Student: How does a binder grip a site where greasy tryptophan, valine and leucine side chains lie among charged and polar ones?

Tutor: It has to cover the greasy patch while giving partners to any polar groups it buries. Here the target is a DUF4242 domain-containing protein from a Chloroflexota bacterium, and the binder is a nanobody. All structures and binding outcomes are computer predictions, with nothing measured.

Student: These are the sequences, numbered sequentially along each chain rather than by an antibody scheme.

Target: MNYYLAEMKLRVDAGSDLSWIRQVLDAACRRVDGASPGLKILSAVHIPDDGRLSCIVTAAGREDVQRLFDIALLPSARVLEVVDV

Starting binder: EVQLVESGGGLVQAGGSLRLSCAASGSISNTLLQRWYRQAPGKQRELVASIILQDDKEYVDSVKGRFTISRDNAENTLYLQMNSLKPEDTAVYYCWDVARGYGVREYWGQGTQVTVSS

Predicted starting complex, target first:
């Protein structure tokens, strides 16, 4: 398993409850479980000043991370392999 | 522009049932998640139930086993079936939808009153 940083633009209204983002991501993880075993979202943060969602994801490959976001109906992400420090 | 409209609220005795409906005034594409919220007088609005990516369902613990969220794709309508109603379920119930367009768009209903008498 490798570590990935995934970033995408995701503008939301100011003051919105953003807990739905995690619900969508968790549901997408359940849907990919058979095809992408071991995929996990380690953290997910929304950066209001930039309107961006940033996730740290463990997965077998970069394709699995992009597939996760496609199933979640979220925008295309910039996906970079990263190392844990 | 697009608005959500709730219906089906009313007065019911404890132990009774109600079915709430939520319809959109127009078309909403790419729905990510739909919810029911409720707000009792003097309290903060609270989450009741969610349907996620048109399939997965989640409930707050206080309504599990009593409430069922569902969707009719043919009528494009969200429902909340409320059984075994209790006085503490008394609130204004709101439907909510979040969908992807240029960014994310949230849609709120205006609310329907549910009153449960003891």
């Amino acid at each position: 398993m490798n570590y990935y940083l995934a970033e995408m633009k995701l503008r939301v209204d100011a003051g919105s409850d953003l807990s739905w983002i995690r619900q969508v991501l968790d549901a997408a993880c359940r849907r990919v479980d058979g095809a992408s075993p071991g995929l996990k979202i380690l953290s997910a943060v929304h950066i209001p000043d930039d309107g961006r969602l940033s996730c740290i994801v463990t997965a077998a490959g970069r394709e699995d991370v992009q597939r996760l976001f496609d199933i979640a109906l979220l925008p295309s992400a910039r996906v970079l392999e990263v190392v844990d420090v | 522009e697009v608005q959500l409209v709730e219906s089906g609220g009313g007065l019911v005795q404890a132990g009774g049932s109600l079915r709430l409906s939520c319809a959109a005034s127009g078309s909403i594409s790419n729905t990510l998640l739909q919810r029911w919220y409720r707000q009792a007088p003097g309290k903060q609005r609270e989450l009741v139930a969610s349907i996620i990516l048109q399939d997965d369902k989640e409930y707050v613990d206080s309504v599990k086993g009593r409430f069922t969220i569902s969707r009719d794709n043919a009528e494009n309508t969200l429902y909340l079936q409320m059984n075994s109603l209790k006085p503490e379920d008394t609130a204004v119930y709101y439907c909510w939808d979040v969908a992807r367009g240029y960014g994310v768009r949230e849609y709120w209903g205006q609310g329907t009153q549910v009153t449960v008498s003891s």

Every mutation is in the binder, and each mutant is compared with the baseline, the best design so far. With proline in place of Leu33, lysine in place of Arg100 and arginine in place of Glu106, does the binder become less sticky?

Tutor: Yes, far less sticky, by prediction. Leu33 in CDR1 rests on target Trp20, Gln23 and Val24, while Arg100 and Glu106 in CDR3 hydrogen-bond to the target's Leu73 backbone and Ser16. The mutant has no reliable placement, so no single cause emerges.

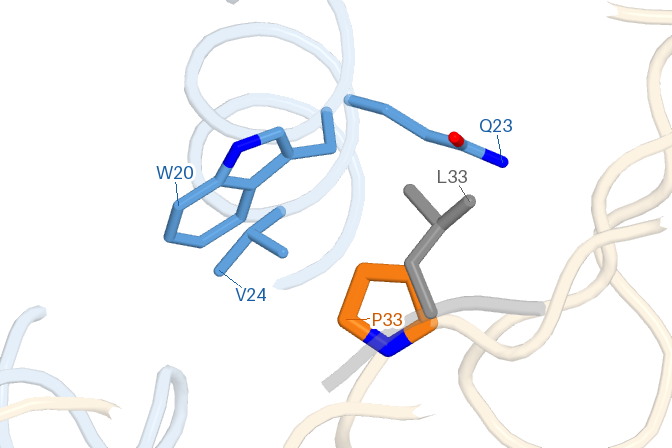
Proline (orange) in place of Leu33 (gray), with target Trp20, Gln23 and Val24 (blue). Dashes in these pictures mark polar contacts in a single prediction; the description keeps to bonds found in a majority of the models.

Student: Would isoleucine in place of Leu33 likely compromise the hold?

Tutor: Unlikely; the predicted hold tightens, and this becomes the baseline. Isoleucine touches the same three target residues, while binder Leu32 shifts from target Trp20 to Val24. Earlier branching may fit the helix better, though the contacts don't settle that.

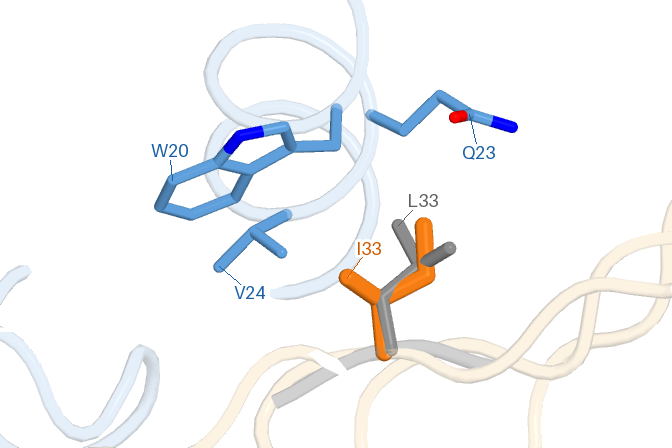
Isoleucine in place of Leu33, with target Trp20, Gln23 and Val24.

Student: Are alanine in place of Thr31, isoleucine in place of Leu53 and arginine in place of Glu106 beneficial together?

Tutor: No, they are predicted to be highly detrimental. Binder position 31 only grazes the target either way, and Ile53 in CDR2 keeps leucine's contacts. Arg106 loses the hydrogen bond to target Ser16, a possible but unisolated cause.

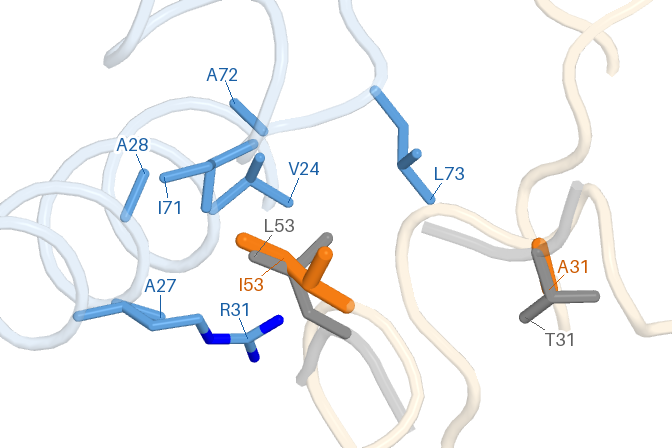
Isoleucine in place of Leu53 and alanine in place of Thr31, with target Val24, Arg31 and Leu73.

Student: True or false: with phenylalanine in place of Leu32, valine in place of Asp56 and threonine in place of Val98, binding is less tight.

Tutor: True, much less tight in the model. Phe32 adds contact with target Trp20, but Val56 cannot keep the salt bridge to target Arg30, and Thr98 brings a polar group against Trp20. Any of these could contribute.

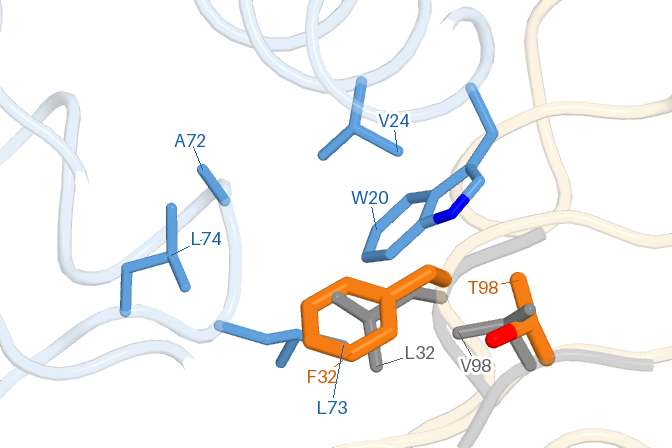
Phenylalanine in place of Leu32 and threonine in place of Val98, with target Trp20, Val24 and Leu73.

Student: Do methionine in place of Arg35, tyrosine in place of Ile52 and methionine in place of Trp96 improve recognition?

Tutor: No, predicted recognition worsens sharply, with no dependable pose. In the baseline, Arg35 and Trp96 both lean on target Trp20, and Ile52 covers target Gln23, Val24 and Ala27, so three supports change at once.

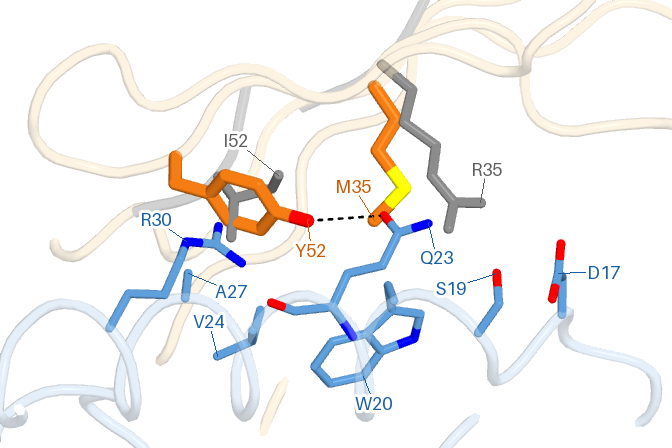
Tyrosine in place of Ile52 and methionine in place of Arg35, with target Asp17, Trp20, Gln23 and Val24.

Student: With only tyrosine in place of Arg35, should we expect improvement?

Tutor: No, expect a steep decline. Arginine forms a salt bridge with target Asp17, hydrogen-bonds to Ser19 and Gln23, and lies against Trp20. Tyrosine keeps only Gln23, which loses its bonds to binder Ser50 and Glu58. Arginine's reach, charge and multiple donors seem to organize this network.

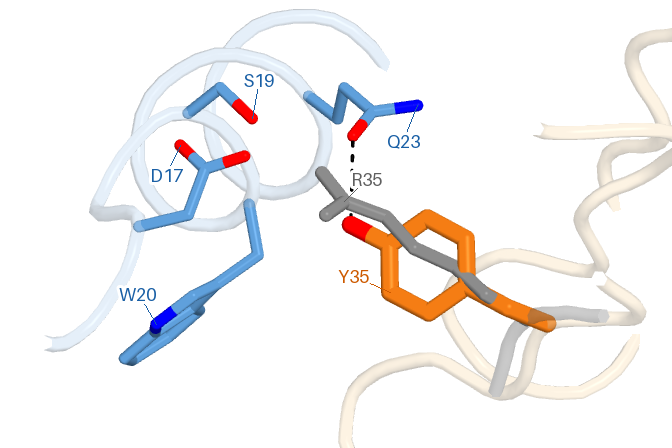
Tyrosine in place of Arg35, with target Asp17, Ser19, Trp20 and Gln23.

Student: Does alanine in place of Glu58 make the binder less sticky?

Tutor: Yes, less sticky in the prediction. Alanine cannot make this CDR2 glutamate's hydrogen bond to target Gln23, and binder Ser50 loses its bond there too. That amide apparently needs polar partners.

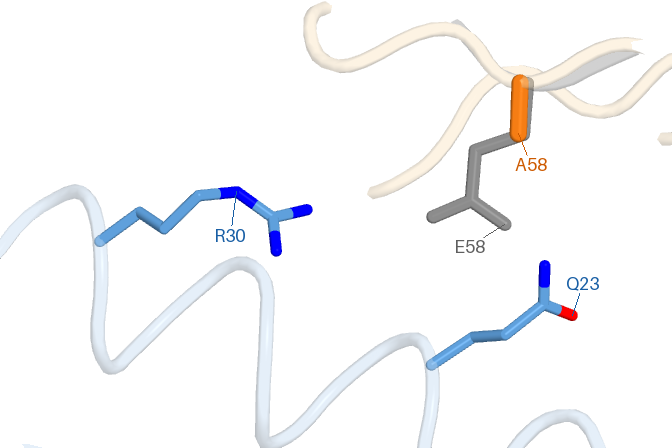
Alanine in place of Glu58, with target Gln23 and Arg30.

Student: Would tyrosine in place of Leu32, phenylalanine in place of Leu53 and glycine in place of Asp55 compromise the hold?

Tutor: Yes, severely, the model predicts. Tyr32 gains a hydrogen bond to the target's Leu73 backbone but leaves Val24, and Gly55 hardly touches the target, like the aspartate. Phe53 loses all of leucine's contacts, including target Val24, Ala28, Arg31 and Leu73, perhaps because the ring doesn't fit.

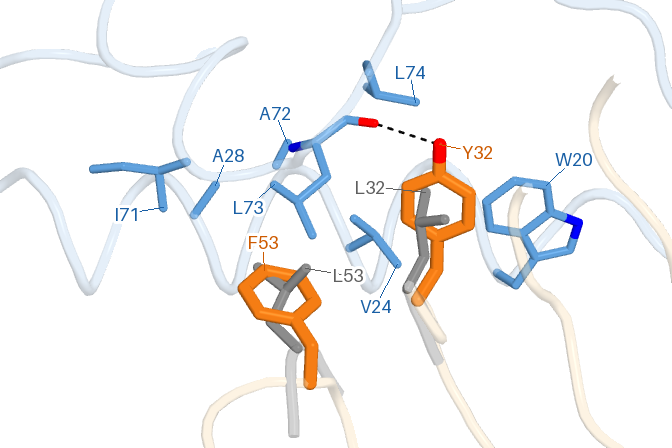
Tyrosine in place of Leu32 and phenylalanine in place of Leu53, with target Val24, Ala28 and Leu73.

Student: Can glycine in place of Leu32 be regarded as beneficial?

Tutor: No, it is computed to be detrimental. Leucine covers target Val24, Leu73 and Leu74, whereas glycine only brushes the first two. Lost hydrophobic burial is the likely cost.

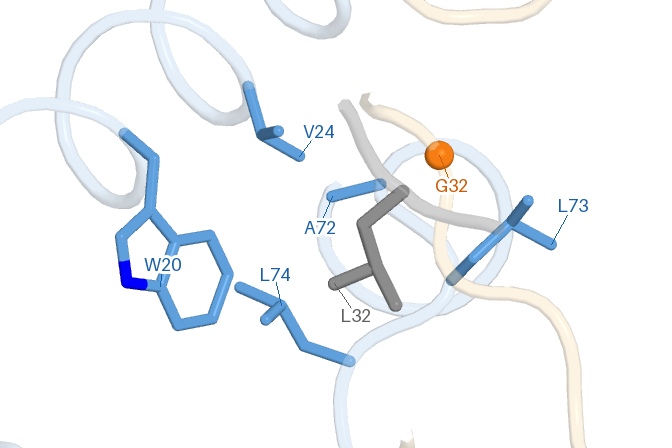
Glycine in place of Leu32, with target Val24, Leu73 and Leu74.

Student: True or false: tryptophan in place of Asp55 binds less tightly than the baseline.

Tutor: False; predicted binding is roughly equal, and the baseline stays. Aspartate only skims target Arg31, while tryptophan lies against it and Ile71. But binder Leu53 loses its grip on that arginine, so gain and loss may cancel.

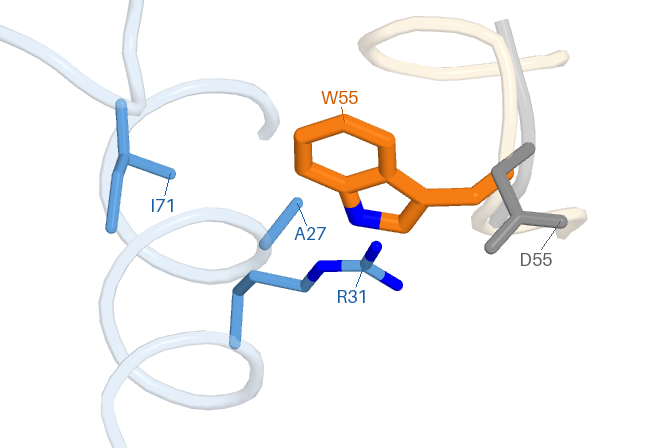
Tryptophan in place of Asp55, with target Ala27, Arg31 and Ile71.

Student: Do leucine in place of Ile52, threonine in place of Val104 and proline in place of Glu106 confer better recognition?

Tutor: No, modelled recognition is far worse. Leu52 keeps the same partners, but in CDR3, Thr104 loses contact with target Trp20, and Pro106 loses the bond to target Ser16. Their effects can't be separated.

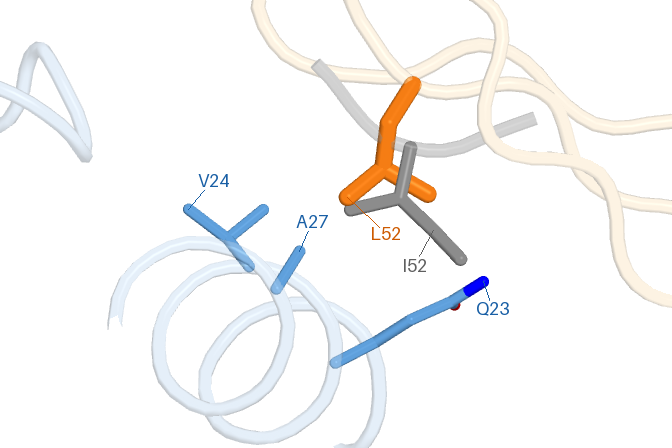
Leucine in place of Ile52, with target Gln23, Val24 and Ala27.

Student: Should we expect improvement from arginine in place of Leu32, leucine in place of Asp56 and isoleucine in place of Glu58?

Tutor: No, expect a large decline, with no trustworthy pose. Plausibly the chemistry is reversed: a charge faces the greasy patch, while hydrocarbons replace the partners of target Arg30 and Gln23.

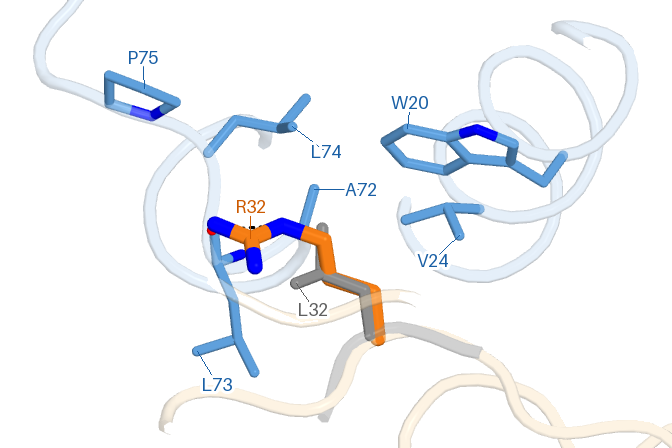
Arginine in place of Leu32, with target Val24, Leu73 and Leu74.

Student: With isoleucine in place of Leu32, glutamate in place of Asp56 and asparagine in place of Gly101, is the binder less sticky?

Tutor: No, it is predicted to be stickier, and all three carry forward. Ile32 still covers target Val24 and Leu73, Glu56 keeps the salt bridge to target Arg30, and Asn101, like glycine, makes no lasting contact. Binder Asp55 now pairs with target Arg31, which may help.

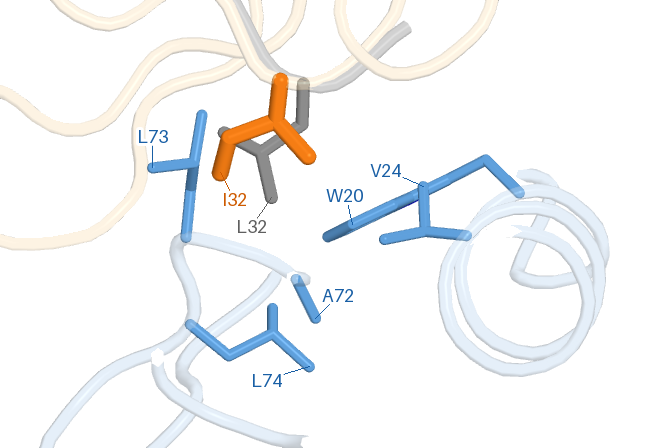
Isoleucine in place of Leu32, with target Trp20, Val24 and Leu73.

Student: Would isoleucine in place of Thr31, alanine in place of Val98 and leucine in place of Ala99 compromise the hold?

Tutor: Unlikely; the computed hold tightens, giving a new baseline. Direct contacts don't explain it: Ile31 still only grazes target Leu73, Ala98 gives up target Trp20, and position 99 stays clear. The effect may be indirect, since binder Ile32 now reaches Trp20 and framework Tyr37 hydrogen-bonds to target Asp17.

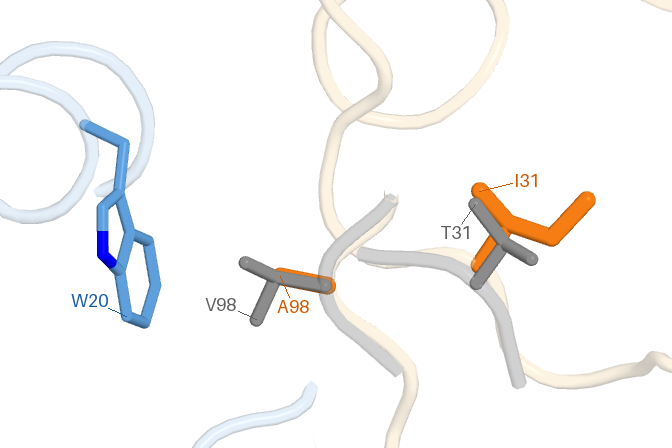
Isoleucine in place of Thr31 and alanine in place of Val98, with target Trp20.

Student: Are glutamine in place of Arg35, isoleucine in place of Leu53 and asparagine in place of Asp55 beneficial?

Tutor: No, they are predicted to be very detrimental. Gln35 keeps only the bond to target Gln23, and Ile53 loses leucine's packing. The salt bridges to target Asp17 and Arg31 both vanish, as neutral amides cannot form them.

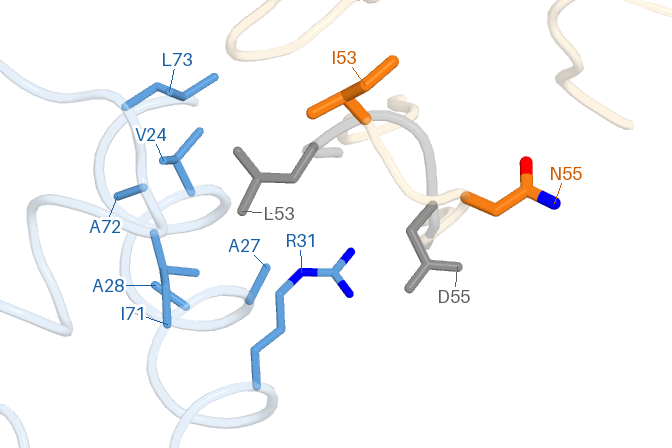
Isoleucine in place of Leu53 and asparagine in place of Asp55, with target Val24, Arg31 and Leu73.

Student: True or false: lysine in place of Arg35, alanine in place of Leu53 and methionine in place of Glu58 weaken binding.

Tutor: True, greatly so in the prediction. Lys35 touches target Trp20 but makes none of arginine's polar bonds, suggesting that charge alone is insufficient. Ala53 reaches only target Leu73, and Met58 touches target Gln23 without hydrogen bonding.

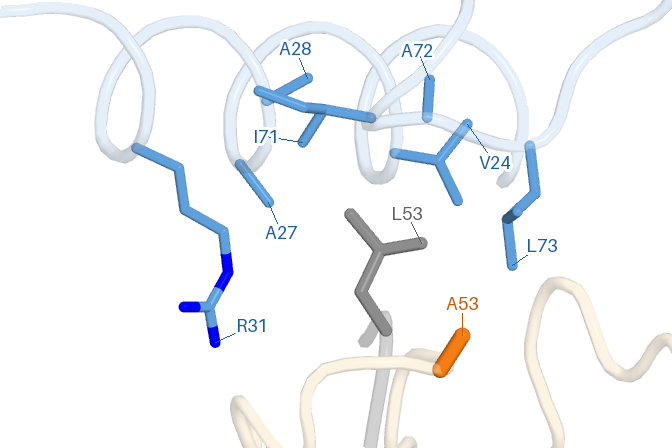
Alanine in place of Leu53, with target Val24, Ala28, Arg31 and Leu73.

Student: Do valine in place of Ile33, glycine in place of Ser50 and glutamine in place of Leu53 improve recognition?

Tutor: No, predicted recognition worsens. Val33 and Gly50 both lose target Gln23, and Gln53 retains only target Leu73. Smaller or more polar side chains probably cover the helix less well.

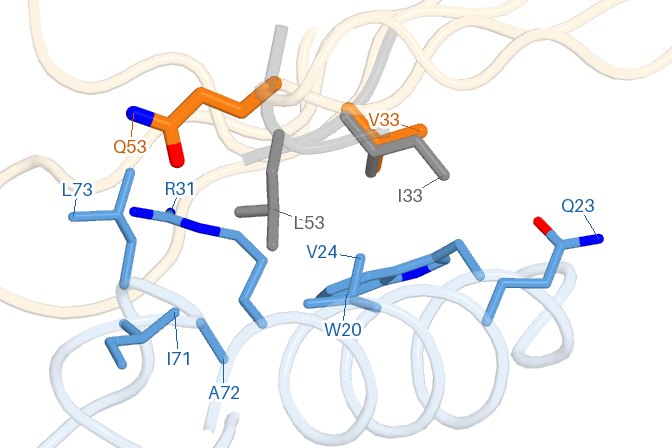
Glutamine in place of Leu53 and valine in place of Ile33, with target Gln23, Val24 and Leu73.

Student: Which design is best overall?

Tutor: The one carrying Ile31, Ile32, Ile33, Glu56, Ala98, Leu99 and Asn101. It is predicted to bind far better than the start, with a confidently modelled interface.

Final binder: EVQLVESGGGLVQAGGSLRLSCAASGSISNIIIQRWYRQAPGKQRELVASIILQDEKEYVDSVKGRFTISRDNAENTLYLQMNSLKPEDTAVYYCWDALRNYGVREYWGQGTQVTVSS

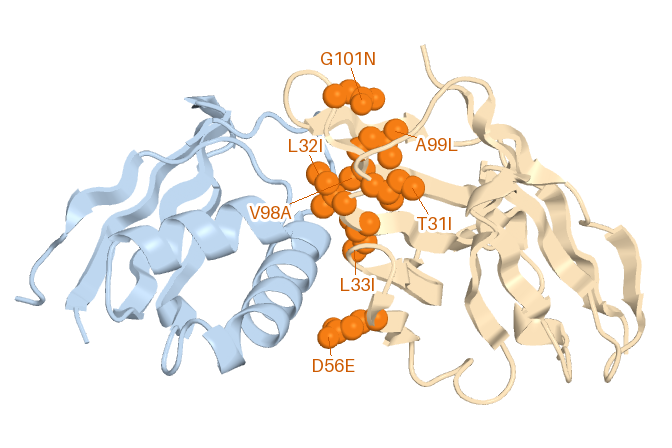
The final complex, with target in pale blue, binder in pale orange and side chains differing from the start as orange spheres.

Student: So what does this target want from a binder?

Tutor: The predictions favor medium-sized aliphatic side chains over target Trp20, Val24 and Leu73: isoleucine at binder positions 32 and 33 and leucine at 53, flanked by Ile52, Trp96 and Val104. They favor Arg35 for target Asp17, Ser19 and Gln23, with Ser50 and Glu58 also bonding to Gln23. Acids at binder 55 and 56 suit target Arg31 and Arg30, although 55 tolerates tryptophan in an earlier baseline.

They disfavor replacing Arg35, stripping the side chain from binder position 32, or removing Glu58's hydrogen bond. Replacing Leu53 or Glu106, or putting a ring or charge at 32, also looks unfavorable, though that evidence comes only from combined mutations.